# A nanobody against a Lactococcus helix-turn-helix regulator

Target sequence: MTKTKLQIMREKKGLTVRELAEKMSENRQWLGNYMAKIEAIEQGASIHCFSDYGIKHLAQVLGCSVDELVEEE

Starting nanobody sequence: EVQLVESGGGLVQPGGSLRLSCAASGFFISFWYMSWVRQAPGKGLEWIGRINPSGSTKYNPSLQSLVTISRDNSKNTLYLQMNSLRAEDTATYYCARIDRKGGRRTYYWGQGTTVTVSS

Computed backbone of the complex, before any changes:
């Protein structure tokens, strides 16, 4: 029942995993990769499977701060 | 199905080196924090170190000169290189996946591989 910070913010924005991945992908070349990472993070994987730039981009798309996406150590 | 299978343990002489492997299936190790932990006979768990998705490692300070954690993402396999082994390094060695969800950590463990350091 516990949701990750990424899942909470994605759901607050009203986006599916695919829709978030689409907003992360400028030309859809990496859509499958972004979807796999988002799905894994929502299951407990590290958000650092995205680069630092990618994490900032997630925060921008979701309208939140990076700190609102990063799980405690 | 998530599985972690450690291998490469066995008998090694003092001063020797050994590389342990942890084959993962059901997930991509490159997305997760992965860790090695050991348990000597009759003792508690001792953390060895971890590797994050970027490949950055951190180690138990008492072991850091003796161990190296690495991985091969194409084989979905985590490694532990151990050098200058001594009798006190005799233990069962486990790899672990660390799930981080809602401020909680849970660990998914392998079955372990046993290393015995003895003449």

The target is a helix-turn-helix transcriptional regulator from Lactococcus, possibly just one domain of it, and the binder is a 119-residue VHH. Numbering runs sequentially along each chain, without an antibody scheme. All structures and binding outcomes here are computed, and none has been checked by experiment.

The site centres on the target loop G44–A45–S46 and its flanking helices. In the binder's CDR1, F31 lies against target A36, K37, A40 and C49 and forms a backbone hydrogen bond with target S46. W32 covers target Q43, G44 and A45, and Y33 rests on target S46. From CDR2, P53 meets target S46, H48 and C49.

CDR3 reaches both ends of the target chain. Binder K101 contacts target T2, T4 and Q43, while binder R100, G103 and R105 engage the target's acidic tail, E71–E73. Every change is made on the binder, starting from the best design so far, called the incumbent.

## CDR3, the acidic tail and the helical face

Round 1 puts R100→Q on the binder, and predicted binding is about level with the starting design. The CDR3 arginine hydrogen-bonds to the backbone of target E72 and lies against E73. Glutamine gives up both contacts but keeps the main-chain hydrogen bond to target G44. A positive charge seems dispensable here, despite the acidic neighbours. The starting design remains the incumbent.

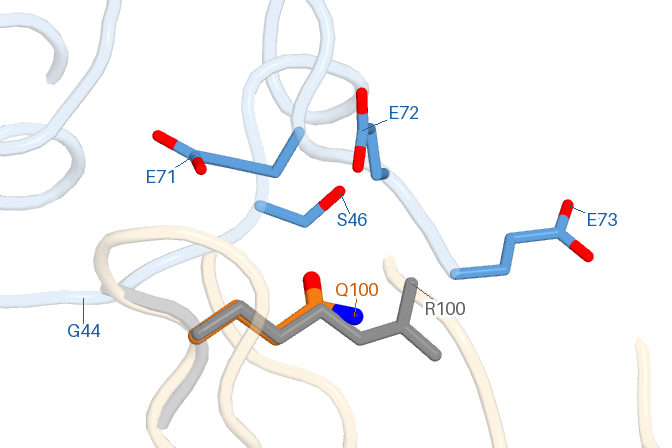
R100→Q near target G44, S46 and E71–E73, with the old side chain in gray, the new one in orange and target residues in blue. Only one of the repeated predictions is pictured each time, with dashes for its possible hydrogen bonds; the text follows the consensus of the predictions, so the two can differ.

In round 2, the prediction for F31→S/K101→L is a large loss of binding. The variant cannot be placed reliably on the target, so its contacts are unknown. Serine removes the ring that covers the target helix around A36–A40, and leucine replaces a long, charged side chain beside polar target T2, T4 and Q43. Either could be responsible, and both are discarded.

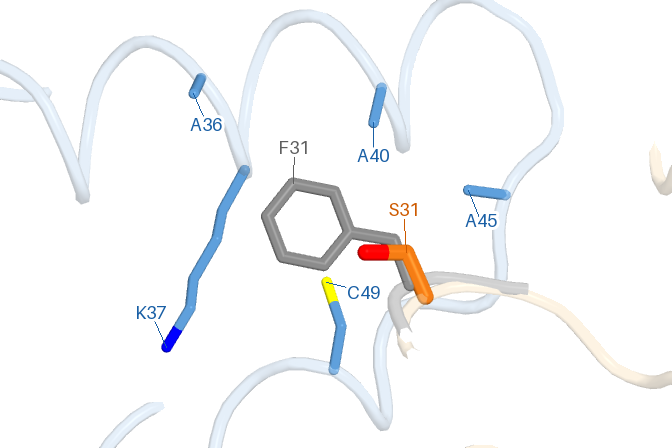
F31→S with target A36, K37, A40, A45 and C49.

In the R100→I variant of round 3, modelled recognition of the target is better. Isoleucine retains the backbone bond to target G44 and trades arginine's contacts with target E72 and E73 for packing against E71. Since glutamine brings no gain, removing the charge is probably not enough: a branched hydrocarbon may fit better against the carbon portion of the glutamate. This design becomes the incumbent.

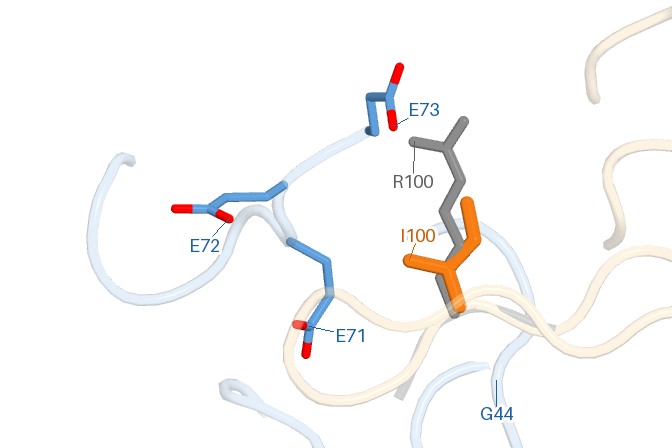
R100→I with target G44, E71, E72 and E73.

As for I98→R/R105→G in round 4, the binder is predicted to end up binding worse. In CDR3, I98 only grazes target G44, whereas R98 reaches target E73. However, glycine removes the salt bridge that R105 makes to E73 in the incumbent, and binder W32 loses contact with target A40. The new arginine apparently fails to make up for these losses, though the two changes cannot be judged separately. Neither is kept.

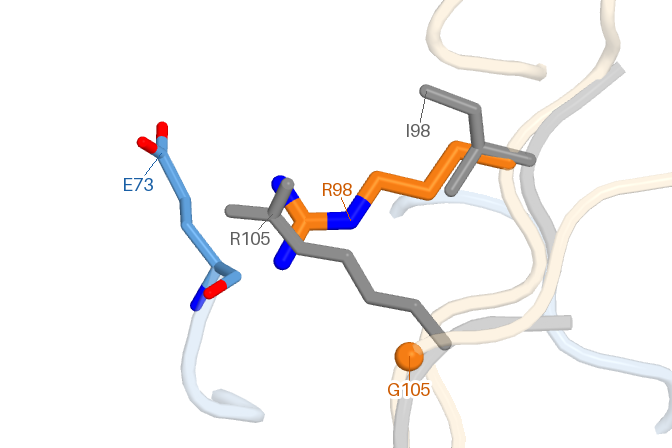
I98→R/R105→G with target E73.

According to the prediction, round 5's P53→V/K101→P makes the binder much worse at holding the target. No dependable bound arrangement emerges. In the incumbent, P53 sits against target S46, H48 and C49, and K101 against target T4, Q43 and G44. Removing a proline from CDR2 and adding one to CDR3 could reshape either loop. The incumbent stands.

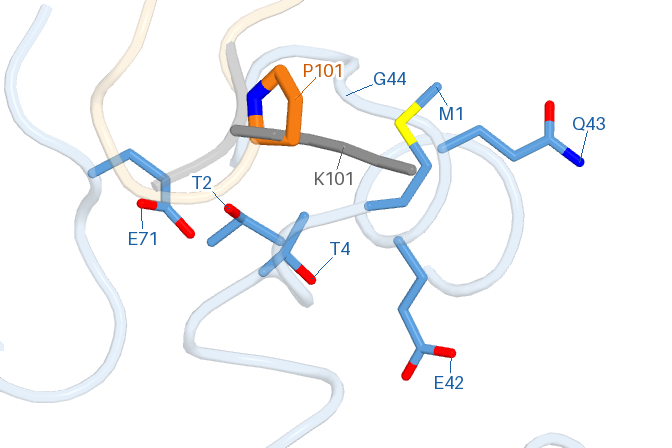
K101→P with target T2, T4, E42, Q43, G44 and E71.

## The CDRs around the central target loop

In round 6, Y33→R/I98→L pushes predicted binding upward. CDR1 position 33 exchanges tyrosine's contact with target S46 for packing and a salt bridge with target E73. Leucine at 98 only brushes target G44, as isoleucine does. The new charge pair is the likelier source of the gain, although it is not tested alone. Both changes join the incumbent.

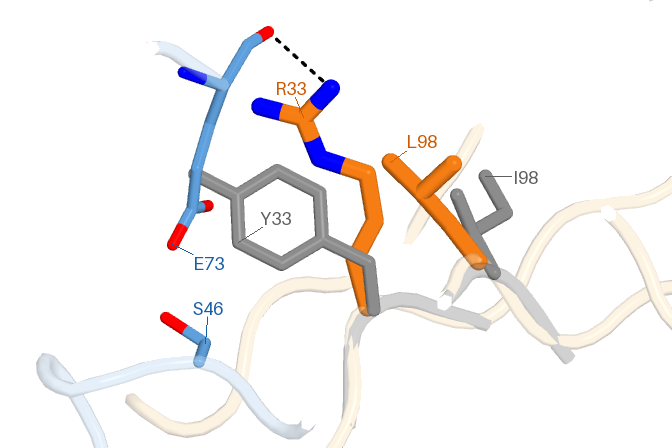
Y33→R/I98→L with target S46 and E73.

Round 7 puts W32→M on the binder, and computed binding falls far below the incumbent's. Tryptophan spans target A40, G44 and A45, while methionine reaches only A45. Binder D99 gains a contact with target G44, evidently too little to compensate. Glycine and alanine tend to present a shallow surface, which a broad, rigid ring probably covers better than a thin, flexible chain. W32 stays.

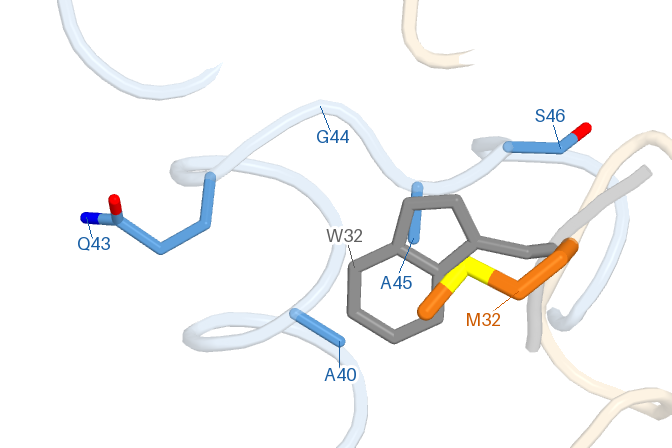
W32→M with target A40 and Q43–S46.

The prediction for P53→R/G102→P in round 8 is a large loss. The binder's placement becomes too uncertain to read contacts from. Arginine may be too bulky for the spot that P53 occupies beside target S46, H48 and C49. In CDR3, G102 hydrogen-bonds through its backbone to target E71, and proline would both restrict that backbone and remove its amide hydrogen. Either explanation is plausible, and the pair is dropped.

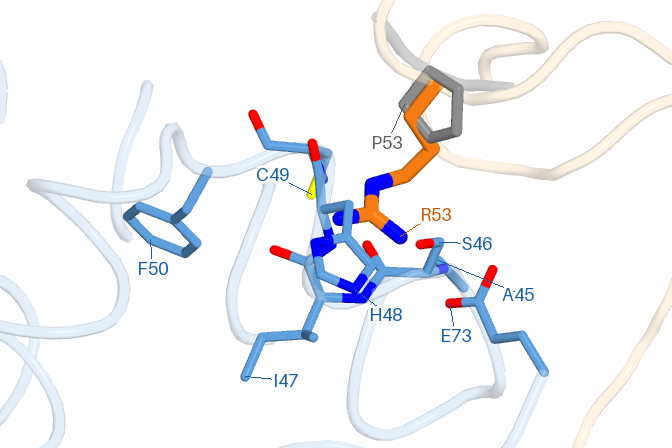
P53→R, with the variant laid onto the earlier design's pose, beside target A45–F50 and E73.

In round 9's I100→T variant, predicted recognition is poorer. Threonine keeps the main-chain bond to target G44 and the packing against target E71 and E73, and adds a further hydrogen bond to the G44 backbone. Elsewhere, binder L98 gains contact with target E73, and binder W32 loses target A40. The contacts do not clearly explain the decline, but a preference for a nonpolar side chain would fit all the residues tried at 100. Isoleucine is retained.

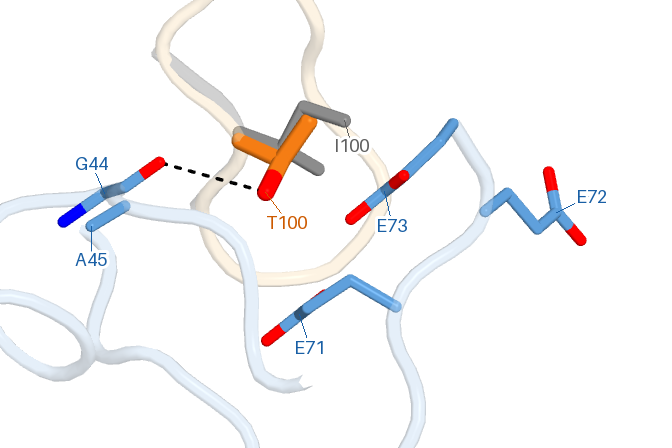
I100→T with target G44, A45 and E71–E73.

With S30→F/G103→I in round 10, the binder is expected to bind far worse. CDR1 position 30 only skims target C49 with either side chain. Position 103 loses its faint contact with target E71, while binder R105 gains a hydrogen bond to the backbone of target E72. These small shifts do not account for so large a drop. CDR3 may need glycine's flexibility, but the phenylalanine cannot be excluded as the cause. Neither change is kept.

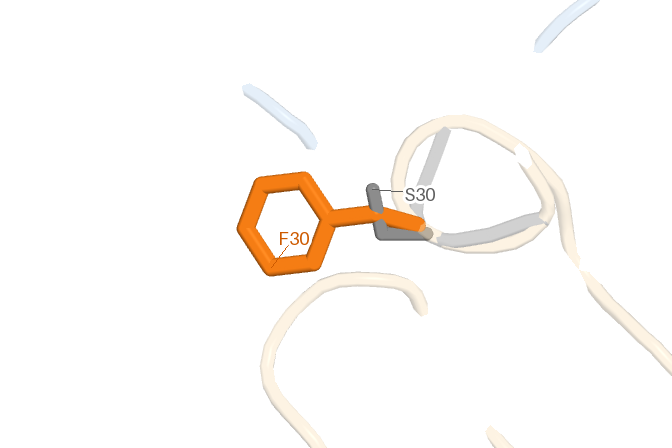
S30→F, with no target residue close enough to be drawn.

## CDR2 and CDR1 beside target S46–C49

In round 11, P53→A is predicted to make the binder better at holding the target. Alanine stays against target H48 and C49 but releases S46. Binder N52 now hydrogen-bonds to that serine, and binder R33 settles against it while bonding to the backbone of target G44. A smaller residue may let its neighbours approach more closely, which is compatible with the losses in the pairs containing valine or arginine here. A53 enters the incumbent.

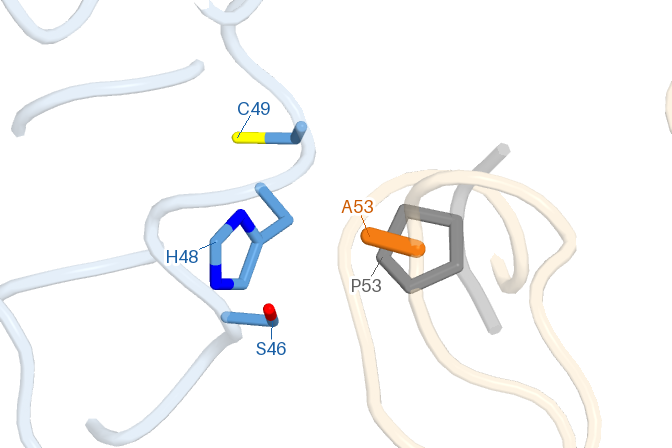
P53→A with target S46, H48 and C49.

Round 12's R50→T/S54→T moves predicted binding essentially nowhere. Both positions are in CDR2, and neither residue at 50 holds a consistent target contact in this comparison. T54 sits more fully against target H48 than serine does, and binder R105 gains contact with target E73. Meanwhile, the hydrogen bonds from binder R33 to target G44 and from binder N52 to target S46 disappear. The gains and losses may cancel, and the incumbent is unchanged.

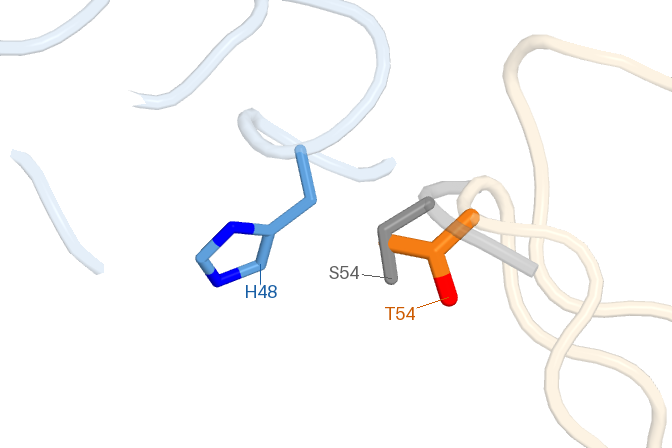
S54→T with target H48.

Round 13 puts F31→Y/R33→Y on the binder, and modelled binding is down against the incumbent. Y31 preserves most of phenylalanine's contacts but loses target A36. Y33 touches target S46 and E73, but lacks arginine's charge and its bond to the target G44 backbone. The binder also loses W32's contact with target Q43, N52's bond to target S46 and G102's backbone bond to target K3. This suggests a shift across the interface, which cannot be assigned to either tyrosine alone. F31 and R33 stay.

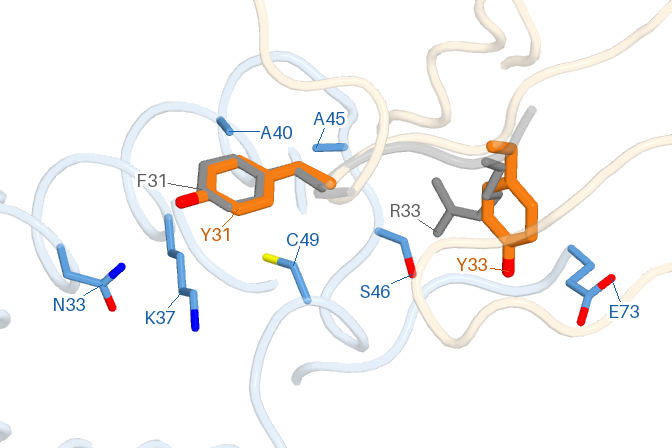
F31→Y/R33→Y with target N33, K37, A40, A45, S46, C49 and E73.

## CDR1 and CDR3 along target A36–A45

For I29→F/D99→L in round 14, the prediction is a gain. CDR1 position 29 has no lasting target contact before or after, and CDR3 position 99 remains at the fringe of target Q43 and G44. The bond from binder N52 to target S46 is lost, so the contacts leave the improvement unexplained. Better packing within the binder, or the removal of a negative charge facing an acidic site, might contribute. Both changes are carried forward.

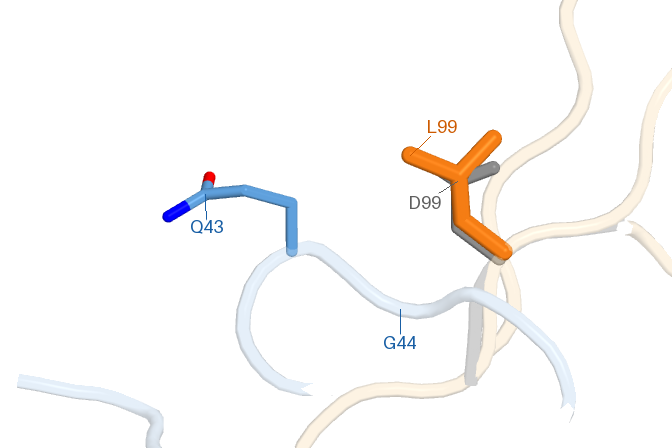
D99→L with target Q43 and G44.

In the W32→L/G102→D variant of round 15, computed recognition is far poorer. The model finds no trustworthy way to seat the binder. Leucine removes the ring covering target Q43, G44 and A45, echoing the methionine result. Aspartate could also disturb the backbone bond from G102 to target K3, or be repelled by the acidic tail. The incumbent keeps both original residues.

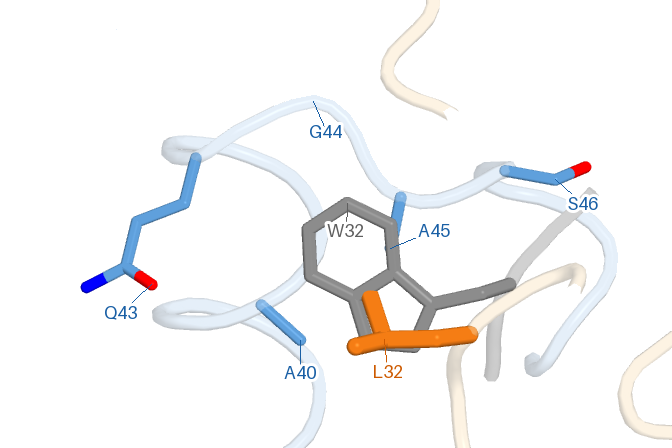
W32→L with target A40 and Q43–S46.

As for F28→V in round 16, the binder is predicted to bind about as well as before. This CDR1 phenylalanine makes only glancing contact with target A36, and valine makes no sustained contact at all. Binder W32 also loses target Q43, at little apparent cost. Position 28 seems peripheral, and the incumbent keeps F28.

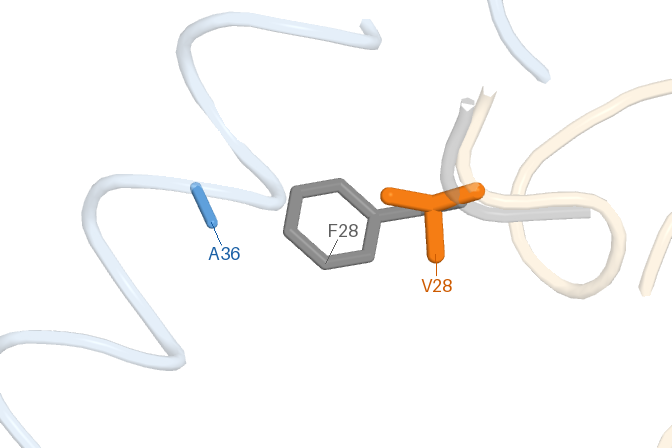
F28→V with target A36.

## The whole interface

The best design is the one from round 14, carrying I29→F/Y33→R/P53→A/I98→L/D99→L/R100→I. Its predicted binding is far better than that of the starting design, and its interface is modelled with confidence.

Final nanobody sequence: EVQLVESGGGLVQPGGSLRLSCAASGFFFSFWRMSWVRQAPGKGLEWIGRINASGSTKYNPSLQSLVTISRDNSKNTLYLQMNSLRAEDTATYYCARLLIKGGRRTYYWGQGTTVTVSS

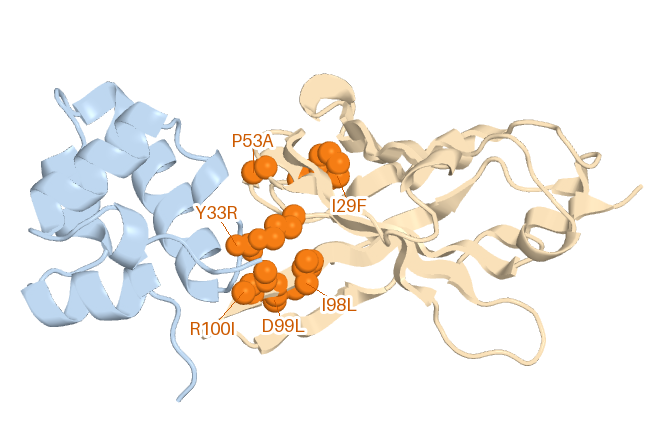
The whole final complex, with the target in pale blue, the binder in pale orange and the side chains that differ from the start as orange spheres.

The predictions favor an aromatic pair in CDR1, with F31 against target A36, K37, A40 and C49, and W32 across target Q43–A45. The evidence is firmest for W32, whose replacement alone causes a large loss. They also favor a small residue at binder 53, beside target H48 and C49, and a branched nonpolar one at 100, against target E71 and E73. Main-chain hydrogen bonds link binder F31, I100 and G102 to target S46, G44 and K3 respectively, while binder K101 lies along target T2, T4 and Q43.

Positive charge appears useful where it can pair with the acidic tail, as binder R33 does with target E73. In the final model, binder R50 also forms a salt bridge with E73, and binder K58 bonds to its backbone. Their value is less certain, since R50 is replaced without net cost in round 12 and K58 is never varied.

The predictions argue against trading W32 for a smaller, nonaromatic side chain or making position 100 polar, even for an extra hydrogen bond. More tentatively, because the evidence comes from paired changes, they favor keeping F31, K101 and R105, avoiding bulk at 53, and leaving the glycines at 102 and 103 in place.